# Reading the interface of a minibinder against a bacterial GCN5-related N-acetyltransferase

The starting design is a helical minibinder of 92 residues. It sits against a bacterial GCN5-related N-acetyltransferase mainly through its first, fourth and fifth helices and the loop joining the last two, called the central loop here. All complexes are computer models, and every binding outcome is a prediction drawn from them rather than a measurement.

Target sequence: MMEWHWLPFQELSTVQLYAAMQLRQRVFVLEQTCVFQDADGIDLHSWHGLGYLPNGELGAYARIVPPGQAFHLPSIGRVVTAPELRGKSAGYELMQQAMAQTARLFPGHDVKIGAQAHLQRFYSRFGFQPVGELYDEDGISHIHMIAPAAP

Starting binder: GKILSNEEQFKKYEKRLSKNPELIKEYREKLDSMNPKLKKVMKMYLDGEIKDIDEFIDAVMDVMDDEILFETDFYYIMIMVYVLKKIKEENQ

Predicted complex (target, then binder):
Amino acid sequence: MMEWHWLPFQELSTVQLYAAMQLRQRVFVLEQTCVFQDADGIDLHSWHGLGYLPNGELGAYARIVPPGQAFHLPSIGRVVTAPELRGKSAGYELMQQAMAQTARLFPGHDVKIGAQAHLQRFYSRFGFQPVGELYDEDGISHIHMIAPAAP
Amino acid sequence: GKILSNEEQFKKYEKRLSKNPELIKEYREKLDSMNPKLKKVMKMYLDGEIKDIDEFIDAVMDVMDDEILFETDFYYIMIMVYVLKKIKEENQ
Repeated sequence: MMEWHWLPFQELSTVQLYAAMQLRQRVFVLEQTCVFQDADGIDLHSWHGLGYLPNGELGAYARIVPPGQAFHLPSIGRVVTAPELRGKSAGYELMQQAMAQTARLFPGHDVKIGAQAHLQRFYSRFGFQPVGELYDEDGISHIHMIAPAAP
Repeated sequence: GKILSNEEQFKKYEKRLSKNPELIKEYREKLDSMNPKLKKVMKMYLDGEIKDIDEFIDAVMDVMDDEILFETDFYYIMIMVYVLKKIKEENQ
């Protein structure tokens, strides 16, 4: 298990911000070979989830985007785990933490995400249901999904 | 945009993978240390039980759980299929 900190942008230390951006670039840009503007300005308005390994390294990251930035609903994005944690349930731990934290930050709000279409069955386990039509992003089929507010 | 089949999506991404041989080498070196559920699916591909990316996706999603959730990301599925295709080509 990792040690989780959820911080709004203004409370991140420079080291925490650097670690988050390093991990995002390592996975999205270098490993997944996606050329895009990762630092898209939404970070400035978001809560940043930092999952630390016992050795002090950042093992996982996600951001919670407030209502009115990406969607009228709050959202979870930039979901990433360090390659060294693959096969060790780090991605599931990250999603559990992000869903729980989103519910604490925005009680009574449904949550909206953009999901890779083949992962719909997985996200349905967190209460997400598809909305709208399939759309293309970087050559991969996606669909928006909404999960109802936590009780 | 136009919705692509999984094979069309893979073919488009394949061009990016072919330009990144260090990434492919790194993945190939880590195959033996991967989660056993994923290794089983990869073995089924190498043995011919799984013939294309659609069948590979189905098999991965059938074994998906909290231990390998992130590895089911489509980018990683495409990398796995690409590496396995290269291994099969070498074995011919």

In the central loop, binder F70 rests on target V79 and V80, while binder E71 and D73 reach target R86 and Q116, respectively. Helix 4 lies along target H118 and L119, and helix 1 forms hydrogen bonds to the target backbone at Q32, T33 and S141.

Each variant makes one or two swaps in the binder and is compared with the parent, the best design so far.

## 1. D73F and Y76F

Problem: Binder D73, in the central loop, hydrogen-bonds to target Q116. Binder Y76, in helix 5, hydrogen-bonds to target E31 and R86 and also touches Q32. What happens when both become phenylalanine?

Solution: The variant is predicted to bind far more weakly, and the parent stays. No reliable pose emerges. Removing two hydrogen-bonding groups from a polar patch is a plausible cause, though neither swap is tested alone.

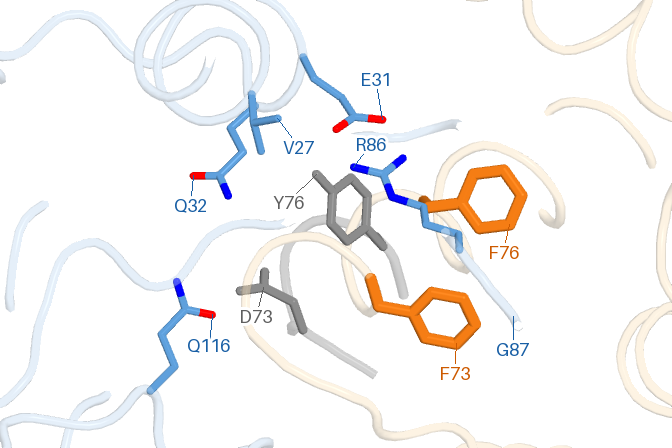
Y76F and D73F near target E31, R86 and Q116, with old side chains gray, new ones orange and target residues blue. Each close-up shows one of several predicted models, with close polar atoms joined by dashes; some don't hold up in repeat predictions, and the text doesn't count them.

## 2. I68G

Problem: Binder I68, at the start of the central loop, only grazes target G87. What does removing its side chain with I68G do?

Solution: This swap is predicted to boost binding and is carried forward. The backbone of G68 hydrogen-bonds to target S89, and the pose shifts. Binder Y13 gains contacts with target E31 and Q32, while binder I57 leaves target H118. Glycine may let the loop take a shape that a branched side chain disfavors.

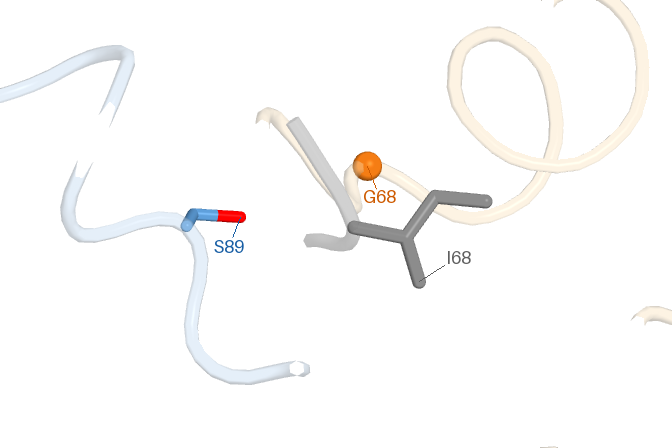
I68G beside target S89, with the old binder laid onto the new pose.

## 3. M61E and D73Q

Problem: In the shifted pose, binder M61 in helix 4 leans on target R121. Binder D73 lies near the like charge of target E31, but hydrogen-bonds to Q32 and forms a salt bridge with R86. How do M61E and D73Q fare together?

Solution: The pair is far inferior by the score and is dropped. The model cannot place the binder with confidence. Losing the salt bridge, the methionine packing or both could be responsible.

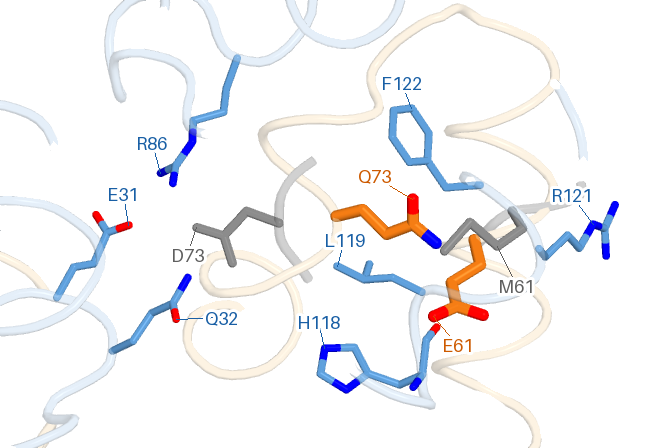
D73Q and M61E near target E31, Q32, R86 and R121, with the variant laid onto the parent's pose.

## 4. K30Y and F70S

Problem: Binder K30 in helix 2 sits close to another positive residue, target R26. Binder F70 in the central loop now touches target Y92 and R125 and shares a backbone hydrogen bond with G91. What follows from K30Y and F70S?

Solution: The variant is expected to be a stronger binder and becomes the parent. Y30 rests on target P83 and E84. S70 hydrogen-bonds to the backbone of target K88, G91 and Y92 and touches F122. A small hydroxyl probably suits these backbone groups near the start of a target helix, while tyrosine removes a charge repulsion. Either swap could supply the gain.

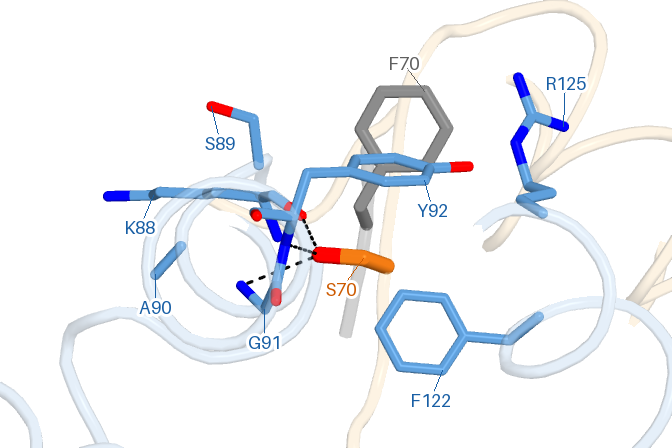
F70S among target K88, G91, Y92, F122 and R125.

## 5. T72V

Problem: Binder T72 in the central loop lies against target V79 and F122, and its backbone hydrogen-bonds to Y123. T72V trades its hydroxyl for a methyl group. Does that matter?

Solution: The swap is predicted to be helpful and is kept. V72 still touches target V79 and F122 and adds G91. Valine has nearly the shape of threonine, so the likely benefit is a better match to nonpolar neighbors.

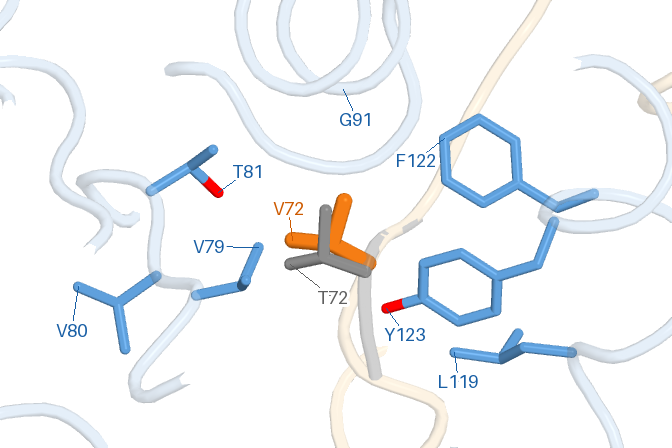
T72V among target V79, G91, F122 and Y123.

## 6. S33R and D65Q

Problem: Binder S33 in helix 2 hardly reaches target K88. Binder D65 in helix 4 forms salt bridges with target R121 and R125. What is the effect of S33R with D65Q?

Solution: Together they are predicted to diminish binding, so the parent stays. R33 hydrogen-bonds to the backbone of target E84 but brings positive charge near K88. Q65 holds only a hydrogen bond to target R121. Poorer charge matching at either site may explain the decline.

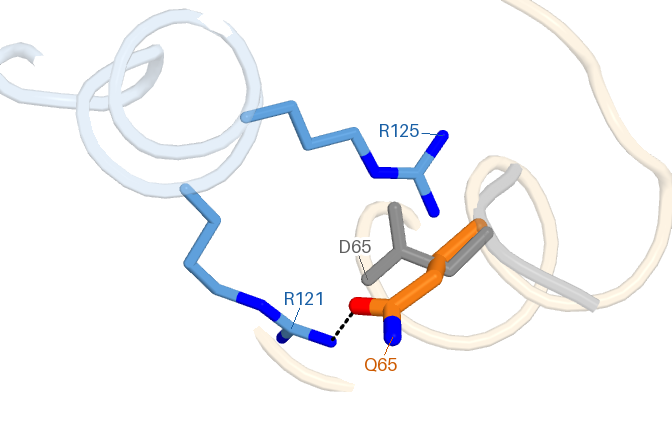
D65Q beside target R121 and R125.

## 7. K19E and M61Q

Problem: Binder K19 in helix 1 has no lasting target contact, while binder M61 lies across target H118 and R121. How does a variant with K19E and M61Q compare?

Solution: It is expected to be a weaker binder and is set aside. E19 also finds no steady partner. Q61 stays on target R121 and trades packing against H118 for a hydrogen bond to its backbone. That bond may not repay the lost nonpolar contact, although the charge reversal at position 19 could contribute.

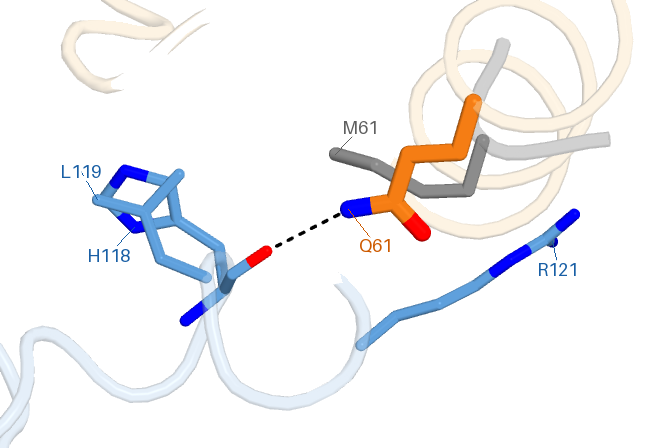
M61Q beside target H118, L119 and R121.

## 8. E71W

Problem: Binder E71 in the central loop rests along target R86 and hydrogen-bonds to the backbone of G87. What does the large ring of E71W bring?

Solution: The swap is predicted to be very harmful and is not kept. W71 touches target F122 in place of both earlier partners, and helix 1 loses hydrogen bonds to target H118 and E31. Glutamate probably anchors the loop by accepting a backbone hydrogen bond, which tryptophan's side chain cannot do.

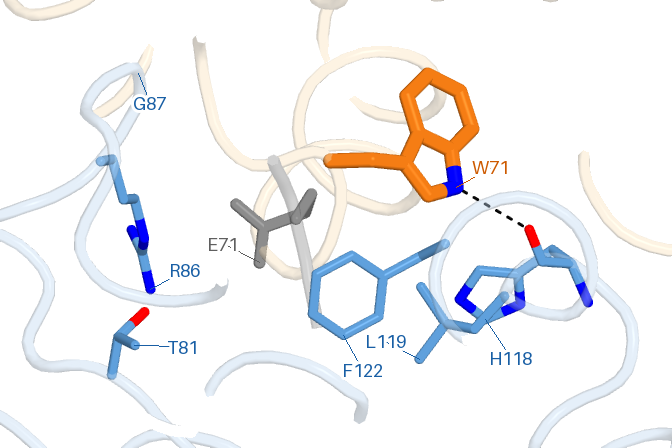
E71W near target R86, G87 and F122.

## 9. M61L and D65E

Problem: In helix 4, binder M61 covers target H118 and R121, and binder D65 pairs with target R121 and R125. M61L and D65E each preserve chemical class. What is the result?

Solution: Binding is predicted to diminish sharply, and the parent stands. L61 and E65 both keep target R121, but they lose H118 and R125, respectively. Side-chain shape and reach appear to matter here, though the two effects cannot be separated.

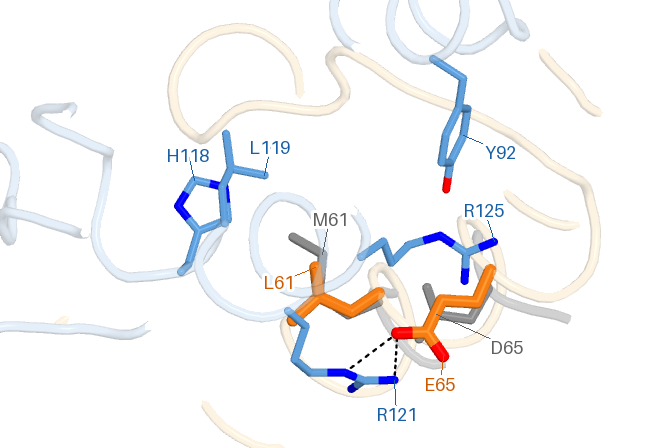
D65E and M61L near target H118, R121 and R125.

## 10. R16H

Problem: Binder R16 in helix 1 hydrogen-bonds to target T33 and the backbone of Q32, and forms a salt bridge with D138. How does R16H perform?

Solution: This variant is predicted to bind much more weakly and is discarded. H16 merely rests against target T33. Histidine is shorter and mostly uncharged, so it probably cannot link the two target segments as arginine does.

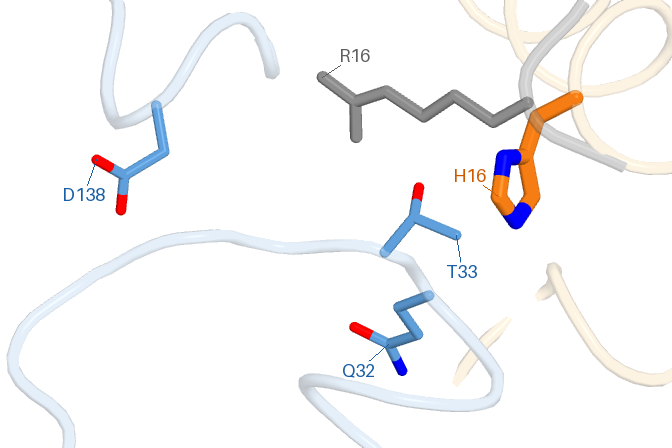
R16H beside target Q32, T33 and D138.

## 11. V72S

Problem: Binder V72 in the central loop nestles among target V79, G91 and F122. What happens with the smaller, polar side chain of V72S?

Solution: By the score it is far inferior, so valine stays. S72 hydrogen-bonds to the backbone of target T81 but gives up the packing, and several helix 1 contacts vanish. The new bond apparently cannot replace a nonpolar anchor.

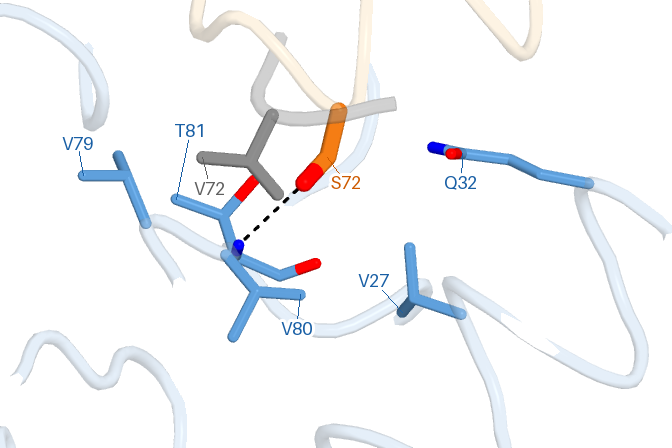
V72S near target V79, V80 and T81, with the old binder laid onto the new pose.

## 12. D62E and Y76F

Problem: Binder D62 in helix 4 forms a salt bridge with target R121, and binder Y76 in helix 5 lies on target R86 and G87. D62E adds a methylene group and Y76F removes a hydroxyl. What is the net effect?

Solution: A much weaker binder is expected, and neither swap is kept. E62 has no steady target contact, and F76 retains only R86. The lost salt bridge is one plausible cause. Y76F also appears in variant 1, but never alone, so its share is uncertain.

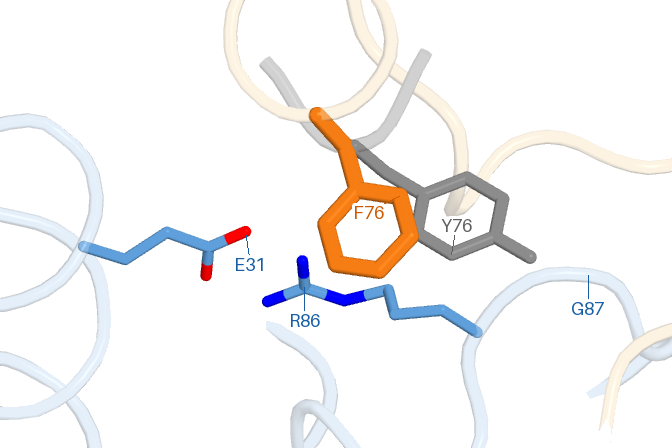
Y76F beside target E31, R86 and G87.

## 13. V72M

Problem: Binder V72 contacts target V79, G91 and F122. V72M keeps this loop position nonpolar and lengthens it. How does it compare?

Solution: The swap is predicted to diminish binding greatly and is dropped. M72 touches target G87 instead of valine's partners, and helix 1 again loses contacts. Taken with threonine and serine, this suggests that the site needs a side chain both compact and nonpolar.

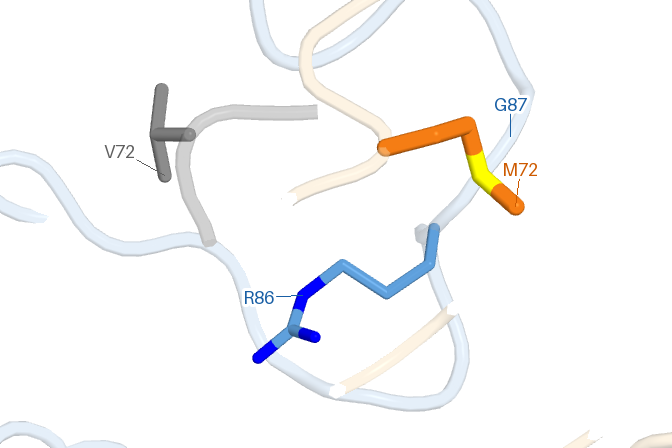
V72M near target R86 and G87, with the old binder laid onto the new pose.

## 14. G68Y

Problem: Binder G68 in the central loop now only brushes target K88, S89 and Y92. What comes of adding an aromatic ring with G68Y?

Solution: It is predicted to be strongly harmful, and glycine remains. There is no dependable pose from which to read contacts. Since glycine also outperforms isoleucine, its value probably lies in its small size or backbone freedom.

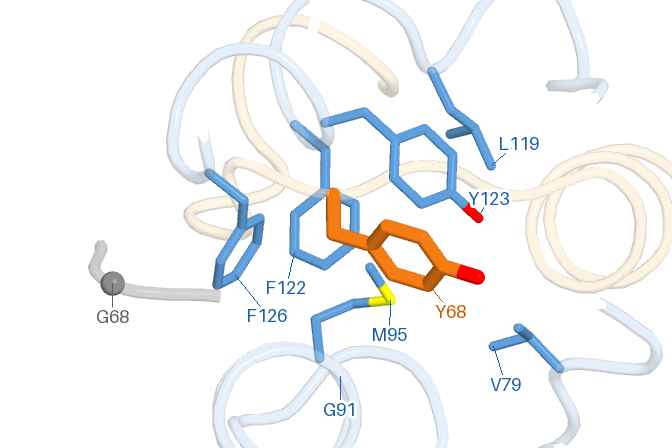
G68Y near target V79, G91, M95 and F122, with the variant laid onto the parent's pose.

## 15. D73S and F74N

Problem: Binder D73 hydrogen-bonds to target Q32 and Q116 while lying near the negative E31. Binder F74, opening helix 5, covers target H118 and L119 and bonds through its backbone to Q116. What do D73S and F74N do?

Solution: The variant is predicted to bind far more weakly and is rejected. Its placement is uncertain. Any relief of charge repulsion may be outweighed by losing the aspartate's hydrogen bonds or the aromatic packing.

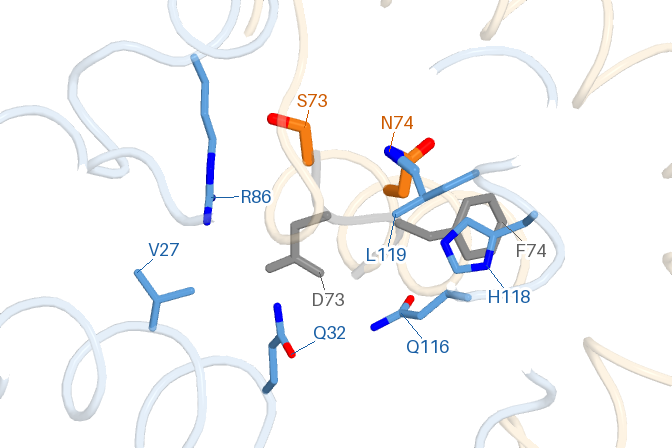
F74N and D73S near target Q32, Q116, H118 and L119.

## 16. S70Y and F74N

Problem: Binder S70 in the central loop hydrogen-bonds to the backbone of target K88, G91 and Y92, and binder F74 rests on target H118 and L119. How does S70Y combine with F74N?

Solution: This pair is greatly inferior by the score, leaving the parent in place. The model settles on no trustworthy pose. Tyrosine may crowd the space that serine fits, but F74N occurs in the previous variant too and could account for the loss itself.

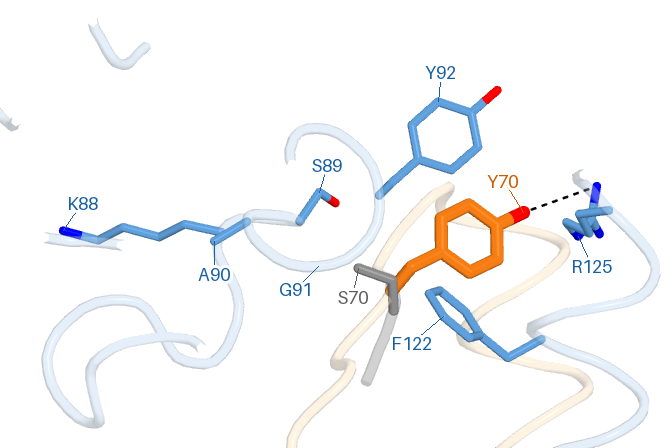
S70Y among target K88, G91, Y92 and F122.

## What this target wants from a binder

The best design is variant 5, carrying K30Y, I68G, F70S and T72V. It is predicted to bind far more tightly than the start, and its interface is modeled with confidence.

Final binder: GKILSNEEQFKKYEKRLSKNPELIKEYREYLDSMNPKLKKVMKMYLDGEIKDIDEFIDAVMDVMDDEGLSEVDFYYIMIMVYVLKKIKEENQ

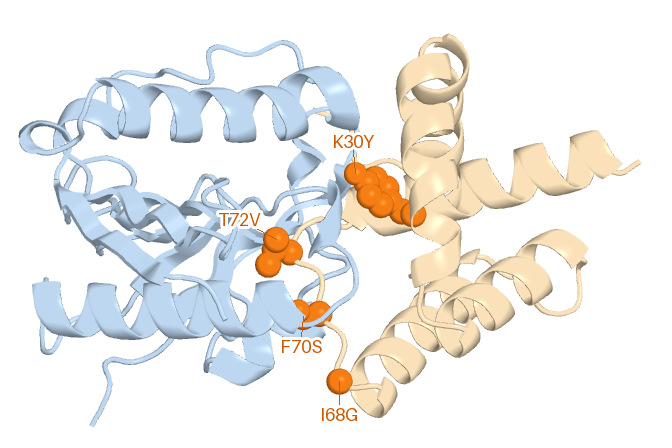
The whole final complex, with the target pale blue, the binder pale orange and side chains that differ from the start as orange spheres.

The predictions favor a closely fitted central loop. Single swaps give the clearest support to glycine at binder position 68, glutamate at 71 against target R86 and G87, and compact, nonpolar valine at 72 against target V79 and F122. In helix 1, they support a long, positive arginine at 16, reaching target Q32, T33 and D138.

Paired swaps give less certain guidance. They favor a small hydroxyl at binder position 70, hydrogen-bonding aspartate at 73, and aromatic rings at 30, 74 and 76. On helix 4, they favor methionine at 61 over target H118, with short acidic side chains at 62 and 65 facing the target's R121 and R125 patch.

The models argue against bulk in the central loop, polar or longer side chains at 72, and giving up salt bridges. Even swaps within a chemical class can carry a large predicted cost at this interface.